The target is a PadR family transcriptional regulator.

Target sequence: MTIELGIWEIAVLALLREAPLHPYQMQRLLQIRHKAELLALKRGSLYHAIARLVKAELIAVEGTGREGRRPERTTYRVTEKGVEALGEGLRRMVAEPRRESSEFMASMSFLVYLPPAEAAERLEERAQRLEAEIAARKAGLVGASAFLPRIHLVESEYLIAMLTAELGWVRGLADDLWSGDLDWNLDQILAHTQAERAQAAEQAAAKSNAGRKKS

Starting binder sequence: HDDDDDKRRLTSKEIDELFDEIDKIIDKMDEIFKEIDEIVKKSFKSKHHSKDSKEKIAELVEEYGQYEKHHAKLWAFLMQALRRNLLDDD

The two are predicted to dock like this:
């Protein structure tokens, strides 16, 4: 029965699909590929993933396997079951979207707490940062393409596409704020909310008093 | 001594040095992003968006592209060397 693989298990299986490796090599390879940022991996998760994969027989010791040995010195190899599990895990990850919150999404949910002009200025600042990042990553993609086939660059292509879409959206929202197509006044909103709460409290008090008189 | 008959076979020490060189390139690339971030932050904090700031960002973007080119070159070389050493290791 195949376990459900997390991002760390997929990364280990993919590395070992290329060659047998020990954990120090795995960690170094993931770091120098910029995978740590993209995978959002915590330190120590590598060894947990290795333990899970060994227990599930998806990887095996290639060198001298000793119970109680220092695992950082042990060379692992992918098994036939591990190759199959890698494919199954990738098919799931590619096909099944997973919703994740972002700090930016949260800020948009609470944008009303900034004055519209300040929100527009902060969005323009974000746009300038996105524009610079997109330009840098495009230059990097051009540089890398001289040495790597495109299949090894598709995650960079994806990141650029997503940042570009975000830039377009951010600029549009800033334009709506500057034009007044989107506008608000927090003090008016808060005053209206306080008036609604005061009316509801008066109605609840009147209902409670009416109940007492009926008794 | 050189192992000219081994077609780029590397010692363990030489492989470790390659990893270290790539780590330095990655650090430089991260520093470039931090520097771009600081330029943007300062321009909006001061409310001054200078021609010099735009020119500096363009220079940093070009520099990032050169580091990424070096990264990709060394990465490709390292993977070839690791494959040769692991497949031919006694």
């Amino acid at each position: 029965m195949t376990i459900e693989l997390g991002i760390w298990e997929i990364a280990v299986l993919a590395l070992l699909r290329e060659a047998p490796l020990h954990p120090y090599q795995m960690q170094r390879l993931l770091q120098i590929r910029h995978k740590a940022e993209l995978l959002a991996l915590k330190r120590g998760s590598l060894y947990h993933a290795i333990a899970r994969l060994v227990k599930a027989e998806l990887i095996a010791v290639e060198g001298t396997g000793r119970e109680g040995r220092r695992p950082e010195r042990t060379t692992y190899r992918v098994t036939e079951k591990g190759v199959e599990a890698l494919g199954e895990g990738l098919r799931r990850m590619v096909a099944e979207p997973r919703r994740e919150s972002s700090e930016f999404m949260a800020s948009m949910s609470f944008l009303v707490y900034l004055p519209p002009a300040e929100a527009a200025e902060r969005l323009e600042e974000r746009a300038q940062r996105l524009e610079a990042e997109i330009a840098a990553r495009k230059a990097g993609l051009v540089g890398a393409s001289a040495f790597l086939p495109r299949i090894h660059l598709v995650e960079s292509e994806y990141l650029i596409a997503m940042l570009t879409a975000e830039l377009g959206w951010v600029r549009g929202l800033a334009d709506d704020l500057w034009s007044g197509d989107l506008d608000w006044n927090l003090d008016q909103i808060l005053a209206h909310t306080q008036a609604e709460r005061a009316q509801a409290a008066e109605q609840a008090a009147a209902k409670s008093n009416a109940g007492r008189k009926k008794s | 001594h050189d192992d000219d008959d081994d077609k780029r076979r590397l010692t363990s020490k030489e492989i470790d040095e390659l990893f270290d060189e790539i780590d330095k390139i990655i650090d430089k690339m991260d520093e470039i992003f931090k520097e771009i971030d600081e330029i943007v932050k300062k321009s909006f904090k001061s409310k001054h968006h200078s021609k010099d700031s735009k020119e500096k960002i363009a220079e940093l973007v070009e520099e990032y592209g050169q580091y990424e080119k070096h990264h990709a070159k060394l990465w490709a070389f390292l993977m070839q060397a690791l494959r040769r050493n692991l497949l031919d290791d006694d």

All structures and binding effects described here are computed predictions rather than measurements.

## Mutant 1: K41E+E68D+K73W

In the starting binder, K41 grazes target E125 and R129, E68 rests against target G140 and A144, and K73 against target F147. What this mutant does to predicted binding, relative to the starting design, is reduce it.

E41 and W73 keep their predecessors' partners, but the shorter D68 reaches only G140. Binder Y64 loses G140, A72 loses F147 and F33 loses R137, so a looser overall fit may be responsible.

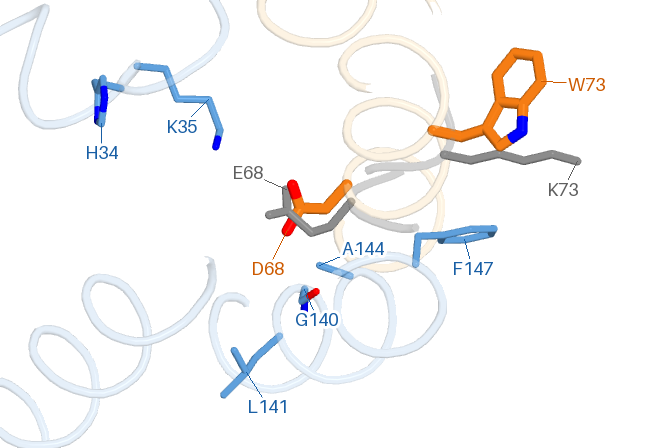
E68D and K73W near target G140, A144 and F147, with old side chains gray, new ones orange and target residues blue. Only one of the repeated predictions is pictured each time, with dashes for its possible hydrogen bonds; the discussion ignores those that don't recur across predictions.

## Mutant 2: F19L+D23E+Y64L

Binder F19 lies against target R28, L29 and I32, with a backbone hydrogen bond to R28. D23 forms a salt bridge with R28, and Y64 covers target A136 and G140. The predicted effect on binding, judged against the running best, is a reduction.

E23 preserves the salt bridge, but L19 touches only R28 and L64 only A136. The leucines probably cover less surface than the rings they replace.

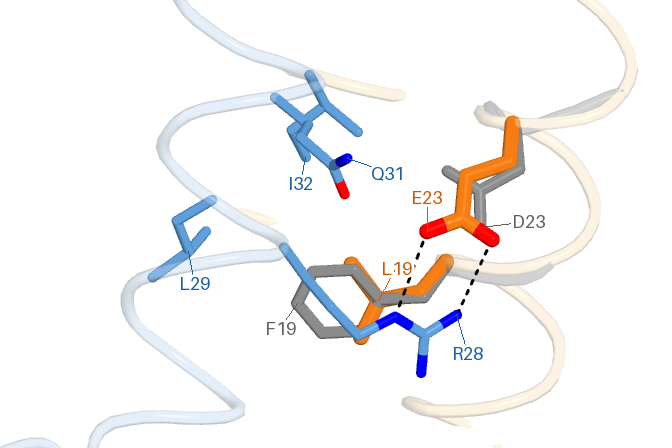
F19L and D23E beside target R28, L29, Q31 and I32.

## Mutant 3: M29K+K41R+F44M

Binder M29 contacts target H34, K41 skims target E125 and R129, and F44 lies across target E124, E125 and Q128. Our model suggests that these changes do not appreciably affect recognition of the target.

K29 hydrogen-bonds to H34, R41 brushes R129, and M44 keeps E124 and E125 but loses Q128. Small gains and losses may cancel. The starting design remains the running best.

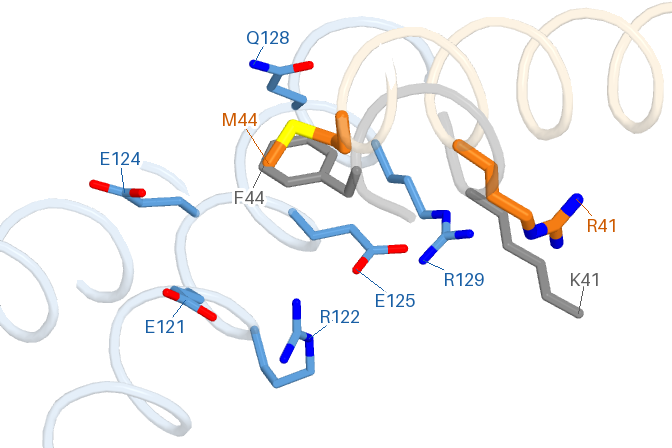
F44M and K41R near target E124, E125, Q128 and R129.

## Mutant 4: I26H+F44E+I57L

Binder I26 sits against target I32 and H34, F44 against target E124, E125 and Q128, and I57 just reaches target A132. In predicted binding, the advantage goes to the running best.

H26 hydrogen-bonds to the I32 backbone but loses H34, and L57 makes no lasting contact. E44 gains a salt bridge with target R122 yet sits close to E125, where repulsion between like charges may outweigh that gain.

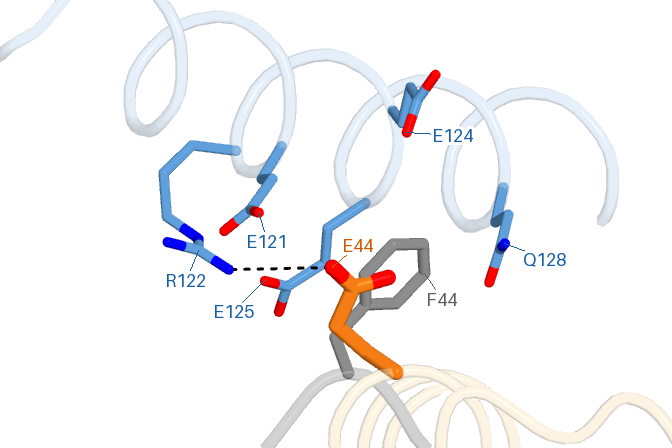
F44E among target R122, E124, E125 and Q128.

## Mutant 5: D23E+E68Q+A76V

Binder D23 pairs with target R28, E68 meets target G140 and A144, and A76 lightly touches target F147 and L148. What this mutant does to predicted binding is improve it, and all three changes are carried forward.

E23 retains the salt bridge, Q68 touches only G140, and V76 settles against L148. Extra hydrophobic contact and the removal of a charge beside a nonpolar surface are plausible reasons, though neither is isolated. D68 also lost A144, so that loss alone is unlikely to explain mutant 1.

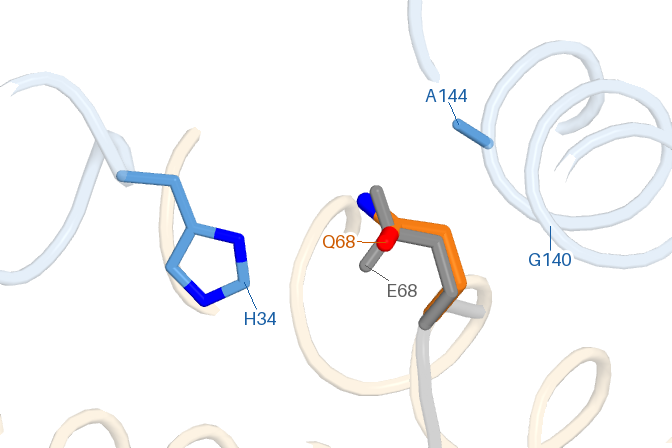
E68Q near target H34, G140 and A144.

## Mutant 6: M29Q+F44I+K69G

In the new running best, M29 has no persistent target contact, F44 spans target E124, E125 and Q128, and K69 lies along target G143 and F147. The predicted effect on binding is neutral, and the changes are not kept.

Q29 grazes target H34, I44 holds E125 and Q128, and G69 only skims the target. Both the ring at 44 and the lysine at 69 appear dispensable in this combination.

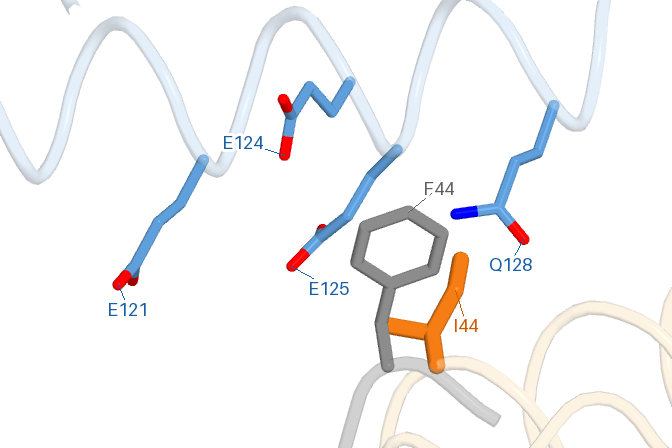
F44I beside target E124, E125 and Q128.

## Mutant 7: F44R+G65L+L78F

Binder F44 contacts target E124, E125 and Q128, G65 lies close to target A139, G140 and G143, and L78 brushes target I32. Our model suggests that these changes severely hinder recognition of the target.

The complex cannot be placed reliably, so there are no new contacts to interpret. One possibility is that leucine cannot fit where glycine lets two helices approach closely.

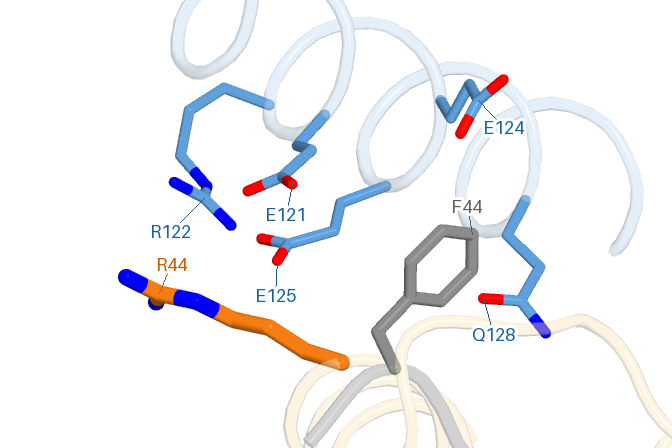
F44R with target R122, E124, E125 and Q128.

## Mutant 8: E23L+F44L+G65S

Binder E23 forms a salt bridge with target R28, F44 rests on target E124, E125 and Q128, and G65 faces target A139, G140 and G143. Between this mutant and the running best, predicted binding favors the running best.

L23 trades the salt bridge for contact with target Q31 and I32, L44 keeps E125 and Q128, and S65 hydrogen-bonds to the A139 backbone. The lost charge pair, or crowding at 65, could explain the decline.

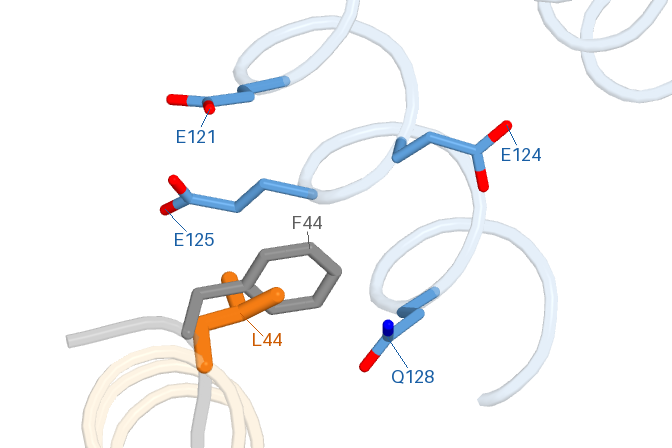
F44L near target E124, E125 and Q128.

## Mutant 9: F19W+H71L+L82I

Binder F19 nestles against target R28, L29 and I32, H71 hydrogen-bonds to the I32 backbone, and L82 grazes L29. What this mutant does to predicted binding is weaken it.

W19 loses L29, while L71 and I82 make no stable contact. The salt bridges from binder D16 and D20 to R28 also vanish. The larger ring may disturb this patch, and leucine's side chain cannot replace histidine's hydrogen bond.

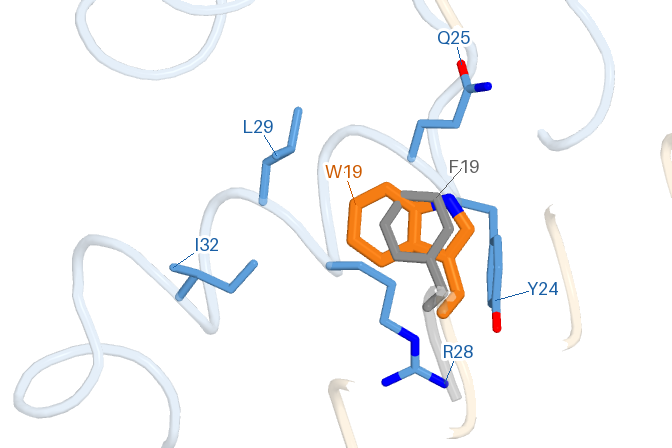
F19W among target Q25, R28, L29 and I32.

## Mutant 10: F19D+I26A+H71F

Binder F19, I26 and H71 all meet target I32, and F19 also covers target R28 and L29. The predicted effect on binding is a large reduction.

D19 touches only R28, A26 loses contact, and F71 leans on I32 without the hydrogen bond. Stripping hydrophobic cover and a polar anchor from the same patch probably compounds the cost.

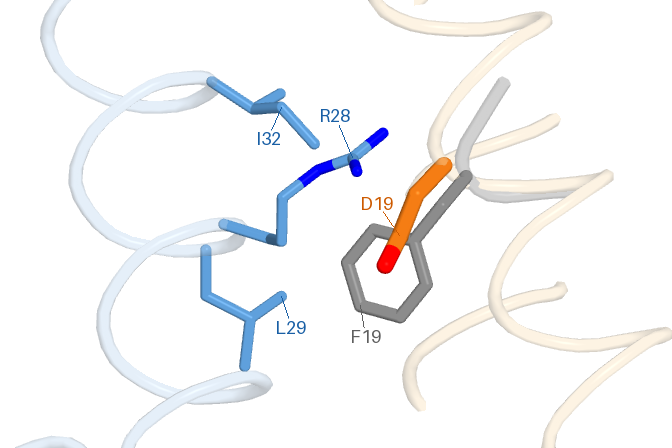
F19D beside target R28, L29 and I32.

## Mutant 11: K51E+M79I+L86N

Binder K51 has no regular target partner, M79 skims target E18 and L29, and L86 rests on target A19. Our model suggests that recognition of the target is essentially unaffected, and the running best stands.

E51 and I79 behave like their predecessors, while N86 only brushes target A19 and P20. These positions seem peripheral.

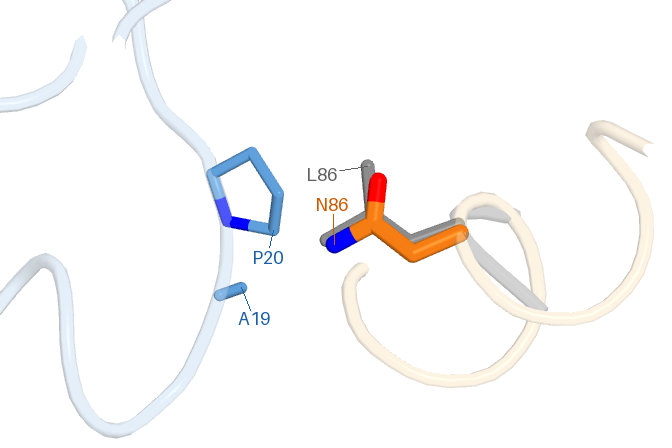
L86N near target A19 and P20.

## Mutant 12: D37M+K41D+F44I

Binder D37 forms a salt bridge with target R129, K41 grazes target E125 and R129, and F44 covers target E124, E125 and Q128. In predicted binding, the advantage goes to the mutant, which becomes the running best with all three changes.

D41 takes over the salt bridge, M37 lightly touches R129 and A132, and I44 contacts E125, Q128 and R129. Moving the acid one helical turn may suit R129 better. F44I also appeared in a neutral mutant and an acid at 41 in a weaker one, so the credit belongs to the combination.

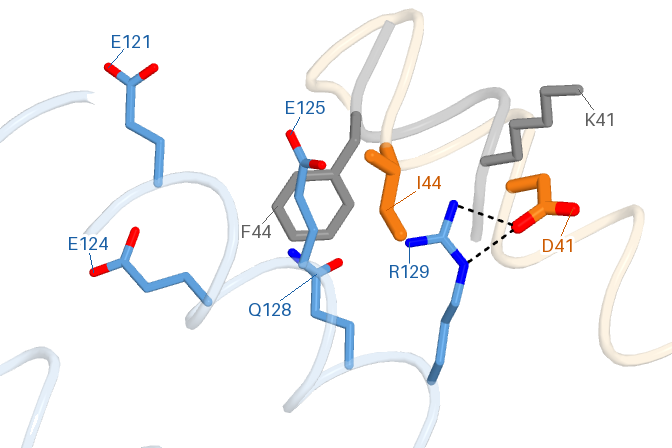
F44I and K41D beside target E125, Q128 and R129.

## Mutant 13: M29Q+F33Y+D89N

Binder F33 lies against target E133 and A136, while M29 and D89 lack consistent target contacts. What this mutant does to predicted binding is essentially nothing, so it is set aside.

Y33 keeps both partners, Q29 grazes target H34, and N89 stays unengaged. The added hydroxyl appears to be tolerated without contributing.

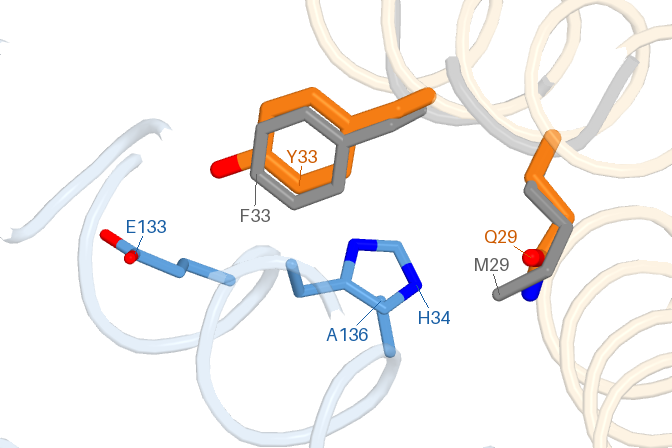
F33Y and M29Q near target H34, E133 and A136.

## Mutant 14: I22L+I36Y+K69P

Binder I22 contacts target I32, I36 just reaches target A132 and A136, and K69 runs along target G143, A146 and F147. The predicted effect on binding, judged against the running best, is a steep reduction.

L22 keeps I32, Y36 hydrogen-bonds to the A132 backbone, and P69 loses A146. Binder V40 loses target Q128 and R129, and H49 its hydrogen bond to Q128. Since glycine was tolerated at 69, proline may distort the second helix, or the bulky tyrosine may displace the first.

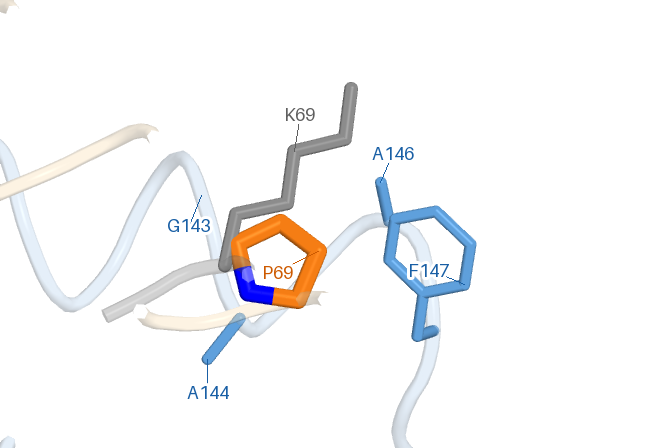
K69P against target G143, A144, A146 and F147.

## Mutant 15: M29Q+H49N+R83I

Binder H49, in a loop, hydrogen-bonds to target Q128, whereas M29 and R83 have no settled target partners. Our model suggests that these changes leave recognition of the target about the same, and they are not kept.

None of the new residues holds a target contact. The loop's hydrogen bond therefore seems to contribute little.

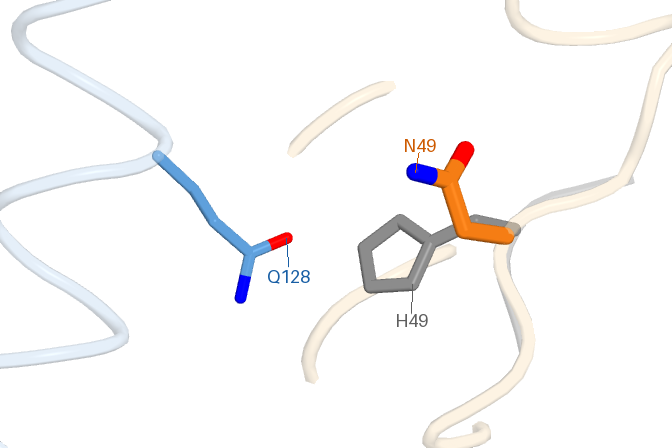
H49N near target Q128.

## What the target wants

The best design overall is mutant 12, which carries D23E+D37M+K41D+F44I+E68Q+A76V. It is predicted to bind far better than the start, with a confidently modelled interface.

Final binder sequence: HDDDDDKRRLTSKEIDELFDEIEKIIDKMDEIFKEIMEIVDKSIKSKHHSKDSKEKIAELVEEYGQYQKHHAKLWVFLMQALRRNLLDDD

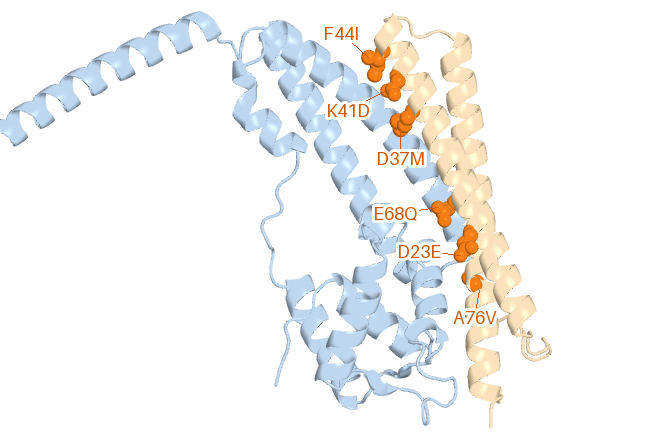
The final complex, with the target pale blue, the binder pale orange and side chains that differ from the start as orange spheres.

Around target L29 and I32, the predictions favor hydrophobic cover from binder F19, I22, I26 and W75, with H71 hydrogen-bonding to the I32 backbone. They favor acids at binder 16, 20 and 23 for target R28, and aspartate at 41 for target R129, flanked by nonpolar M37, V40 and I44. Along the target surface from A135 to L148, they favor rings at binder 33 and 64, glycine at 65, neutral glutamine at 68, and compact nonpolar residues at 61, 72 and 76. Binder positions 29, 49, 51, 83, 86 and 89 appear tolerant.

Because the changes came in groups, the cautions are inferences. The predictions disfavor replacing F19, I26 or H71, removing the acid at 23, placing a charge at 44, adding bulk at 36 or 65, and putting proline at 69. A new hydrogen bond or salt bridge is no guarantee of better predicted binding when the surrounding fit suffers.